This nanobody (VHH) is designed against the sulfur carrier subunit of molybdopterin synthase from Bacillales.

Target sequence: MITVHYFARLRELTGKGEESLDRAPLTVEELLDWAEATYPGFGKETIHVAVNEEYARKEDVIQAGDVCAFIPPVSGG

Starting nanobody: QVQLVESGGGLVQAGGSLRLSCTASGRISDDDEMAWFRQAPGKEREFLATVEWGSGRAYYMDSVKGRFTISRDKGKNTVYLQMDSLKPEDTAVYYCTAYLFSGRLHIYWGQGTQVTVSS

This is the structural model for those sequences.
Amino acid sequence: MITVHYFARLRELTGKGEESLDRAPLTVEELLDWAEATYPGFGKETIHVAVNEEYARKEDVIQAGDVCAFIPPVSGG
Amino acid sequence: QVQLVESGGGLVQAGGSLRLSCTASGRISDDDEMAWFRQAPGKEREFLATVEWGSGRAYYMDSVKGRFTISRDKGKNTVYLQMDSLKPEDTAVYYCTAYLFSGRLHIYWGQGTQVTVSS
Repeated sequence: MITVHYFARLRELTGKGEESLDRAPLTVEELLDWAEATYPGFGKETIHVAVNEEYARKEDVIQAGDVCAFIPPVSGG
Repeated sequence: QVQLVESGGGLVQAGGSLRLSCTASGRISDDDEMAWFRQAPGKEREFLATVEWGSGRAYYMDSVKGRFTISRDKGKNTVYLQMDSLKPEDTAVYYCTAYLFSGRLHIYWGQGTQVTVSS
């Protein structure tokens, strides 16, 4: 199980502040692909991912027990 | 290090309004975000609304959309939750949060403020 936090527009899009997933181990890229497939309009190309409070690269591997966050860019208002 | 202090809670009649405030001690940057959650007795913590610090743009859960308005005042380092058309089911402890994204992710929580809505 991993925990995923949503921020900004992603909170509205998903209807959630966070959720648990039973998908570890997986890469950051695979997590982004899951989110895009799950939530239409996710826009994975603009989203930064933090794993355990550290920004991660797409090839980084997420393990069970990790806490992830999807951080979209600041909106243009 | 950021500390958050909520205020403005209290007892209100159904259909009434309250405005919650949360003042941060420490810098909140334009890329950062502040939010409100609540937790009713015996229930899980529920996300309500969030505001982007720089733009002021807000995002809401459907359960409060149209009734609650989140806003911020950068000069006072404060986020607000205007709660209108309150219902008894809005009774909860309301928590302010801050999410700082620069360098690494930091998450801060306030102590909570009680809101009680009577019928």

Residues are numbered sequentially along each chain, without an antibody numbering scheme. Nothing here has been measured: both the structures and the effects on binding are computed predictions.

In the starting model, the nanobody's Glu33, Phe47, Thr50 and Tyr99 gather around the target's Arg11, while Tyr59, Tyr60 and Lys65 meet the neighboring Glu12. CDR3 lies over the target's Phe7 and Ile71 and reaches the loop running from Glu53 to Tyr55. CDR1 and CDR2 touch the target's tail at Val74 and Ser75. Each mutant is compared with the parent sequence, meaning the best design up to that point.

If Arg104Lys is made in CDR3, would you expect a stronger or weaker binder?

Result: Weaker, by prediction. The binder's Arg104 packs against the target's Glu53 and forms salt bridges with Glu53 and Glu54. Lysine keeps the charge, but the mutant has no reliable pose to inspect. Arginine's broad guanidinium group may span neighboring carboxylates better than lysine's single amino group. Arg104 stays.

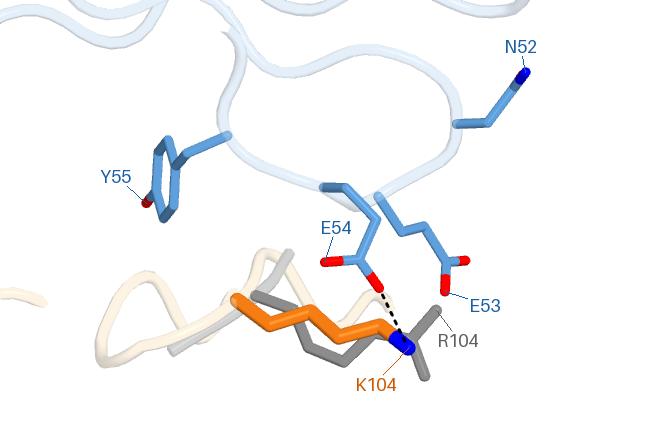
Arg104Lys near the target's Glu53 and Glu54, with the old side chain in gray, the new one in orange and target residues in blue. Throughout, dashed lines are the polar contacts of just the one model drawn; some don't hold up in repeat predictions, and the text doesn't count them.

Is Glu33Gln, in CDR1, something I'd regret ordering?

Result: Probably; predicted binding gets much worse. The binder's Glu33 rests on the target's Phe7 and Ala8, hydrogen bonds to the Ala8 backbone and forms a salt bridge with Arg11. With glutamine, the complex cannot be modelled confidently. Since the two side chains are nearly the same shape, the missing negative charge is the likely cause, and Glu33 is kept.

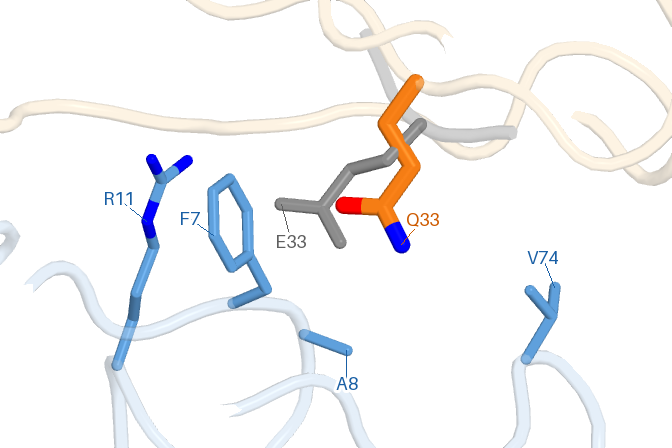
Glu33Gln with the target's Phe7, Ala8 and Arg11.

How would you rate Gly103Val in CDR3: helps, hurts or neutral?

Result: It hurts predicted binding. The binder's Gly103 only grazes the target's Tyr55, and the valine mutant finds no convincing placement, so contacts say little here. Glycine can adopt backbone angles that other residues resist, which this loop may need. The replacement is dropped.

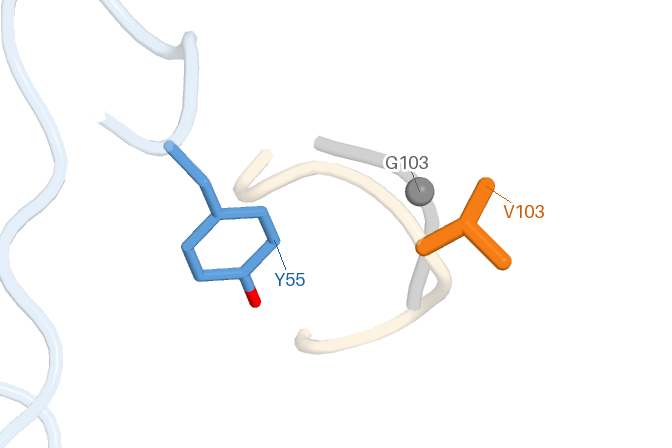
Gly103Val beside the target's Tyr55.

Would Ser55Thr in CDR2 make a stronger or weaker binder?

Result: Neither; the prediction is comparable to before. The binder's Ser55 hydrogen bonds to the target's Ser75, whereas threonine just brushes Val74 and Ser75. The salt bridge from the binder's Lys65 to the target's Glu12 also disappears. Neither bond seems essential, but with nothing gained, the parent sequence stands.

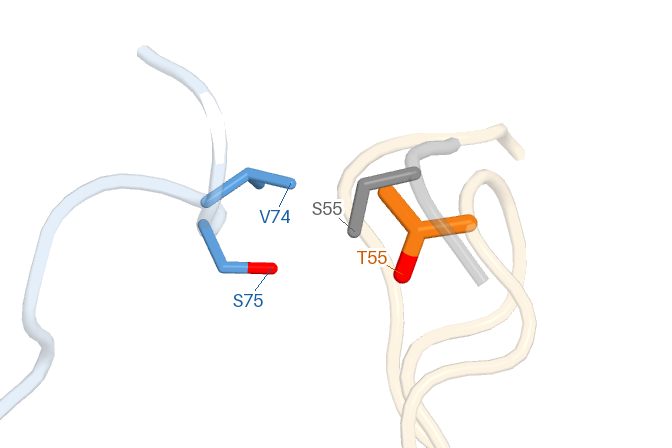
Ser55Thr near the target's Val74 and Ser75.

Would I regret ordering Glu52Ala, in CDR2?

Result: Probably; binding is predicted to fall sharply. The binder's Glu52 packs against the target's Ala8 and Val74 and hydrogen bonds to Ser75, including its backbone. The alanine mutant yields no trustworthy pose. A methyl group has neither the reach nor the polar atoms for this job, which suggests that Glu52 helps secure the target's tail. It stays.

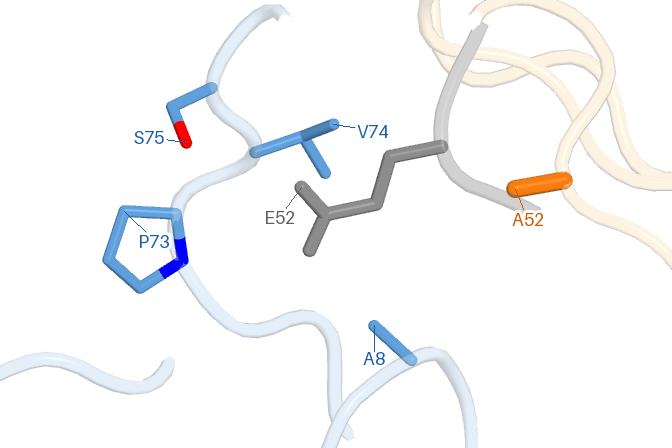
Glu52Ala with the target's Ala8, Val74 and Ser75.

Does Tyr59Thr in CDR2 help, hurt or leave things alone?

Result: It hurts, according to the prediction. The binder's Tyr59 lies across the target's Ala8, Arg9 and Glu12, and with threonine the binding position becomes uncertain. Threonine retains a hydroxyl but probably cannot cover the surface that the flat ring does. Tyr59 is retained.

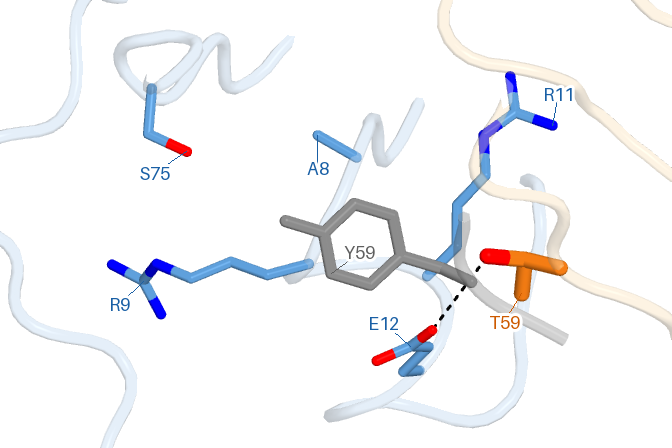
Tyr59Thr by the target's Ala8, Arg9 and Glu12.

With Gly103Phe in CDR3, would you call the binder stronger or weaker?

Result: Predicted to be weaker. A ring could in principle turn the binder's faint contact with the target's Tyr55 into aromatic packing, but no dependable pose emerges. Valine and phenylalanine both fare worse than glycine, so the position may lack room or need glycine's backbone freedom. Gly103 remains.

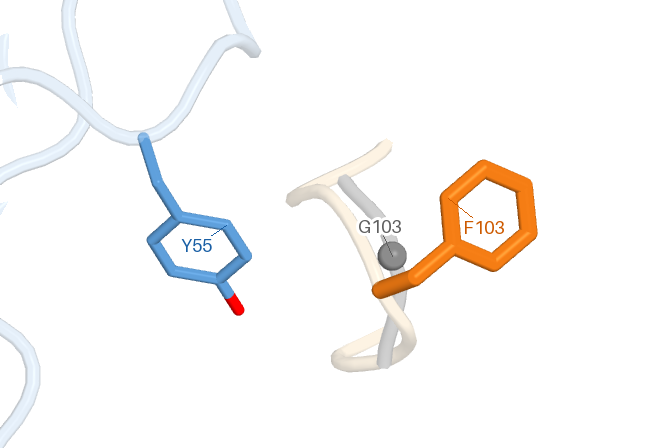
Gly103Phe next to the target's Tyr55.

Is Asp31Pro in CDR1 an order I'd regret?

Result: No, it improves predicted binding. The binder's Asp31 packs on the target's Val74, while proline makes no consistent contact with the target. The gains appear elsewhere: the binder's Asp32 and Phe101 now meet Val74, and Leu105 meets the target's Ile71. Proline restricts the backbone, so it may hold CDR1 in a shape that lets other residues settle in. Asp31Pro joins the parent sequence.

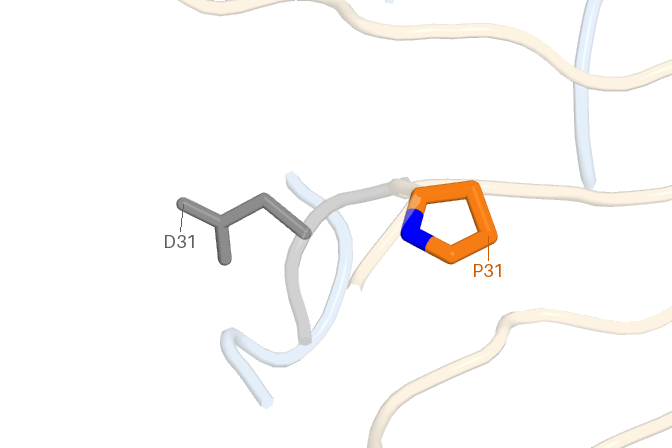
Asp31Pro, with the old binder laid onto the new pose and no target residue close enough to be drawn.

What is your rating for Tyr99Asp in CDR3: helps, hurts or neutral?

Result: It helps, and the predicted gain is large. The binder's Tyr99 packs on the target's Phe7 and Arg11 and hydrogen bonds to Arg11. Aspartate still touches Phe7 but forms a salt bridge with Arg11, adding a negative charge to that of the binder's Glu33. The binder's Phe37 also reaches the target's Gly17, and Ile107 reaches Phe7. Better charge pairing is a likely explanation, and the smaller side chain may let the surfaces draw closer. Tyr99Asp is carried forward.

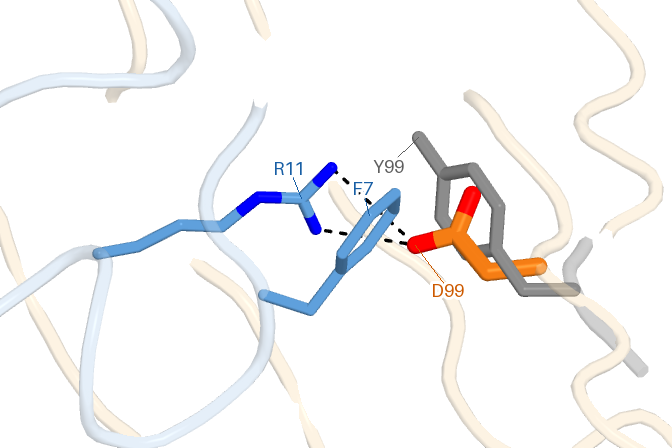
Tyr99Asp with the target's Phe7 and Arg11.

If Leu105Phe is made in CDR3, is the binder stronger or weaker?

Result: Weaker in the model. In the parent sequence, Leu105 packs on the target's Phe7, Ala50, Glu53 and Ile71, and its backbone hydrogen bonds to that of Glu53. Phenylalanine keeps Phe7 and Glu53 as neighbors but trades Ala50 and Ile71 for His5 and Ala69, and the backbone bond is gone. New contacts from the binder's Phe47 to the target's Lys16 and from Ile107 to His5 do not compensate. The ring seems too bulky for leucine's place, and it is not kept.

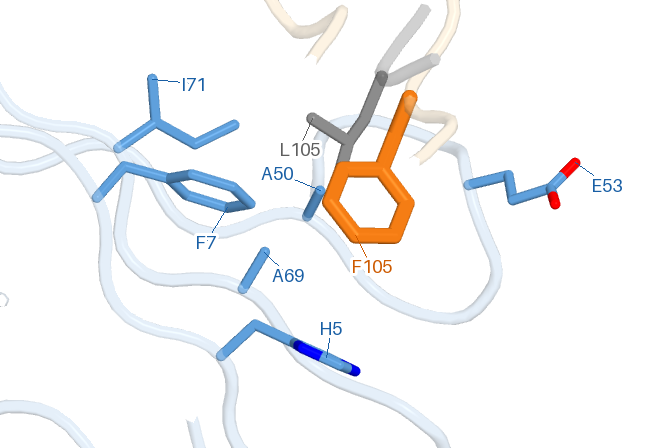
Leu105Phe among the target's His5, Phe7, Ala50, Glu53, Ala69 and Ile71.

Would I be sorry to have ordered Arg104Pro in CDR3?

Result: Probably; predicted binding is far worse. Proline packs on the target's Glu53 but cannot replace arginine's salt bridges with Glu53 and Glu54. Next door, the binder's Leu105 loses its backbone bond to Glu53 and its packing on Ala50 and Ile71. Proline appears to distort the loop as well as remove the charge, which could be why it costs more than lysine. Arg104 stays.

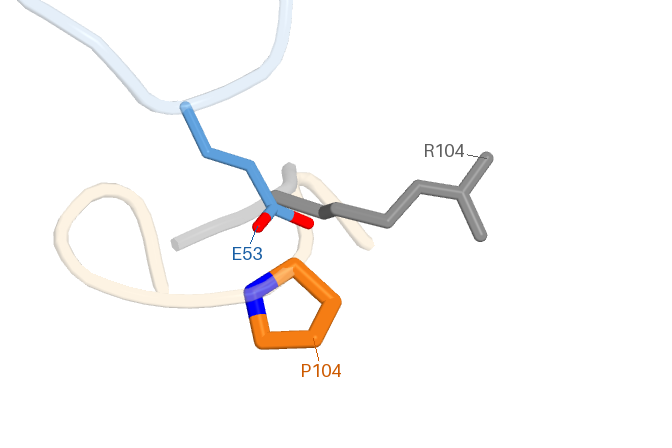
Arg104Pro near the target's Glu53, with the old binder laid onto the new pose.

Helps, hurts or neutral: where does Ser55Tyr in CDR2 fall?

Result: Neutral, as predicted binding hardly moves. In the current parent sequence, Ser55 only skims the target's Ser75 and Gly76, and tyrosine packs against both. Extra contact with a glycine-rich, probably mobile tail may be worth little. Serine, threonine and tyrosine all look acceptable, and serine is left in place.

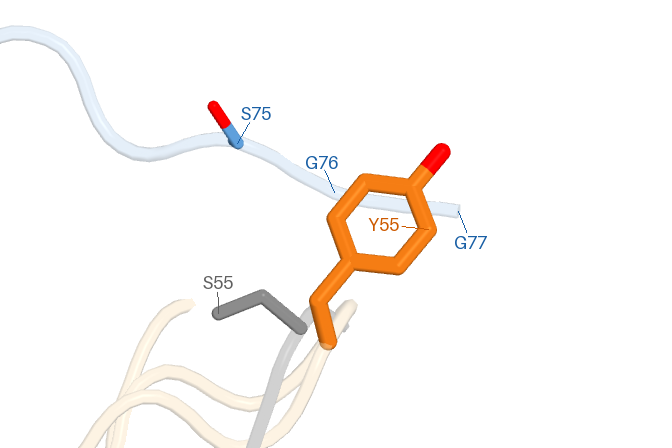
Ser55Tyr along the target's Ser75, Gly76 and Gly77.

Would you expect Gly54Val in CDR2 to strengthen or weaken binding?

Result: Neither; the computed outcome is about the same. The binder's Gly54 lightly touches the target's Ser75, Gly76 and Gly77, and valine lightly touches only Ser75. Unlike Gly103, this glycine appears to have room for a side chain, though valine finds little to hold. The parent sequence is unchanged.

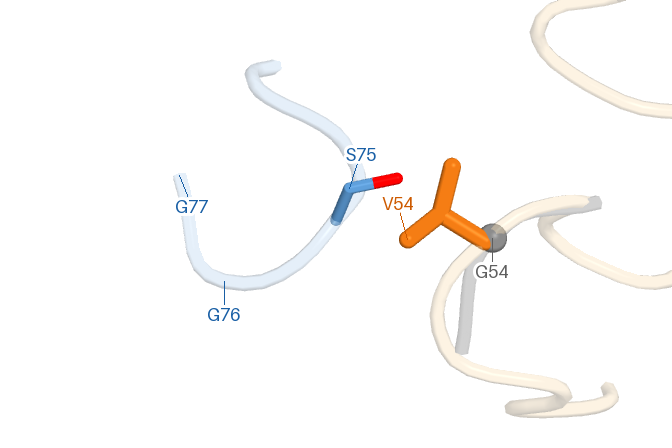
Gly54Val near the target's Ser75, Gly76 and Gly77.

Is Leu105Val in CDR3 something I'd regret ordering?

Result: No, predicted binding improves. Valine keeps leucine's packing on the target's Ala50, Glu53 and Ile71 and the backbone bond to Glu53, while exchanging Phe7 for Tyr55. The binder's His106 now packs on and hydrogen bonds to Glu53, and Glu52 gains a hydrogen bond to the target's Ser75, although Thr50 loses its packing on Ala8 and Arg11. Valine is compact and favors an extended backbone, so it may seat CDR3 more snugly, consistent with phenylalanine's poorer showing. Leu105Val enters the parent sequence.

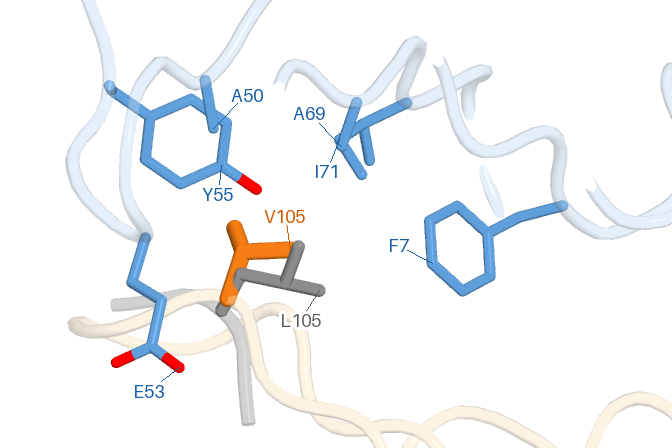
Leu105Val among the target's Phe7, Ala50, Glu53, Tyr55 and Ile71.

How does Asp99Tyr in CDR3 rate: helps, hurts or neutral?

Result: It hurts predicted binding badly. Restoring tyrosine swaps the salt bridge with the target's Arg11 for packing and a hydrogen bond. The binder's Phe47, Thr50 and Glu52 pick up contacts with the target's Gly17, Arg11 and Ala8 respectively, but His106 lets go of Glu53 and Ile107 leaves Phe7. Aspartate is thus strongly favored with either leucine or valine at binder position 105, and it stays.

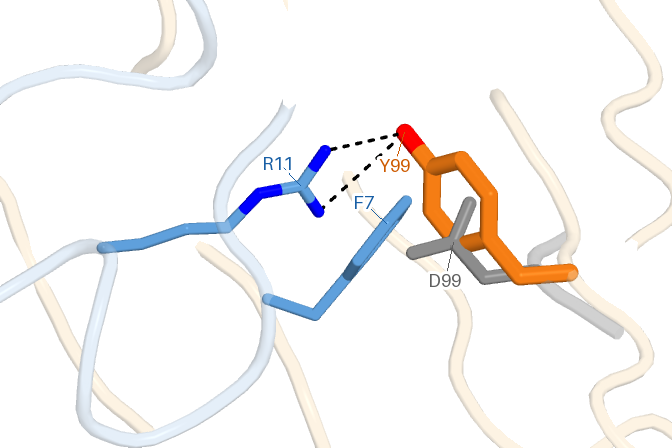
Asp99Tyr with the target's Phe7 and Arg11.

If Tyr59Glu is made in CDR2, do you expect a stronger or weaker binder?

Result: Much weaker, by prediction. Glutamate still packs on the target's Arg9 and Glu12, but loses tyrosine's contact with Ala8 and puts a negative charge close to Glu12. The binder's Asp62 also ends up near Glu12, and the backbone of Tyr60 loses its hydrogen bond to it. Repulsion probably adds to the loss of the ring, a loss already costly with threonine. Tyr59 is kept.

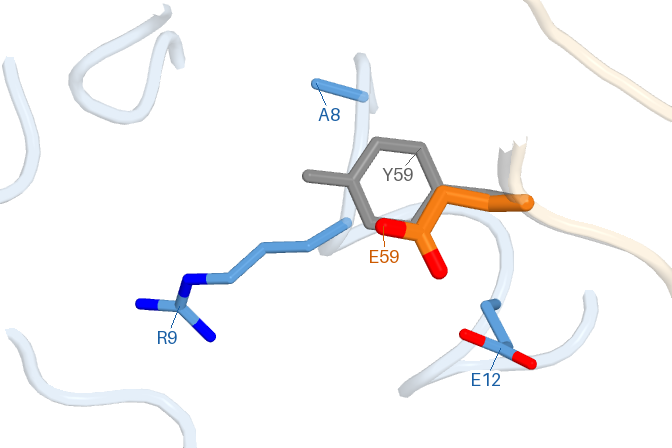
Tyr59Glu by the target's Ala8, Arg9 and Glu12.

The best design overall is Asp31Pro + Tyr99Asp + Leu105Val. It is predicted to bind far better than the starting nanobody, and its interface is modelled with confidence.

Final nanobody: QVQLVESGGGLVQAGGSLRLSCTASGRISDPDEMAWFRQAPGKEREFLATVEWGSGRAYYMDSVKGRFTISRDKGKNTVYLQMDSLKPEDTAVYYCTADLFSGRVHIYWGQGTQVTVSS

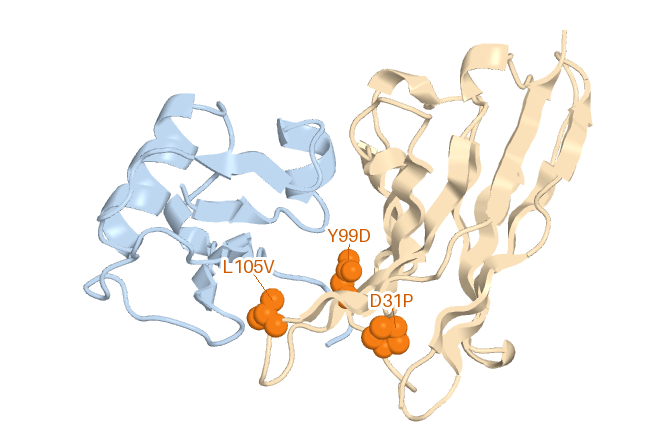
The whole final complex, with the target in pale blue, the binder in pale orange and the side chains that differ from the start as orange spheres.

So what does this target want? The predictions favor acidic side chains around its Arg11, supplied by the binder's Glu33 and Asp99, both of which also rest on the target's Phe7. By the target's Glu12, they favor a tyrosine ring at binder position 59 and strongly disfavor glutamate there.

Along CDR3, they favor glycine at 103, arginine at 104 facing the target's Glu53, and a compact hydrophobic residue at 105 that packs on Ala50 and Ile71 while keeping the backbone bond to Glu53. The binder's Phe101 and Ile107 also cover the target's Phe7, though neither was varied. At the target's tail, the binder's Glu52 matters, while positions 54 and 55 tolerate the replacements tried. Proline at binder position 31 seems to help indirectly.

The changes the predictions warn against are removing the binder's acids at 33, 52 or 99, losing the ring at 59, adding bulk at 103 or 105, and giving up arginine at 104, even for lysine.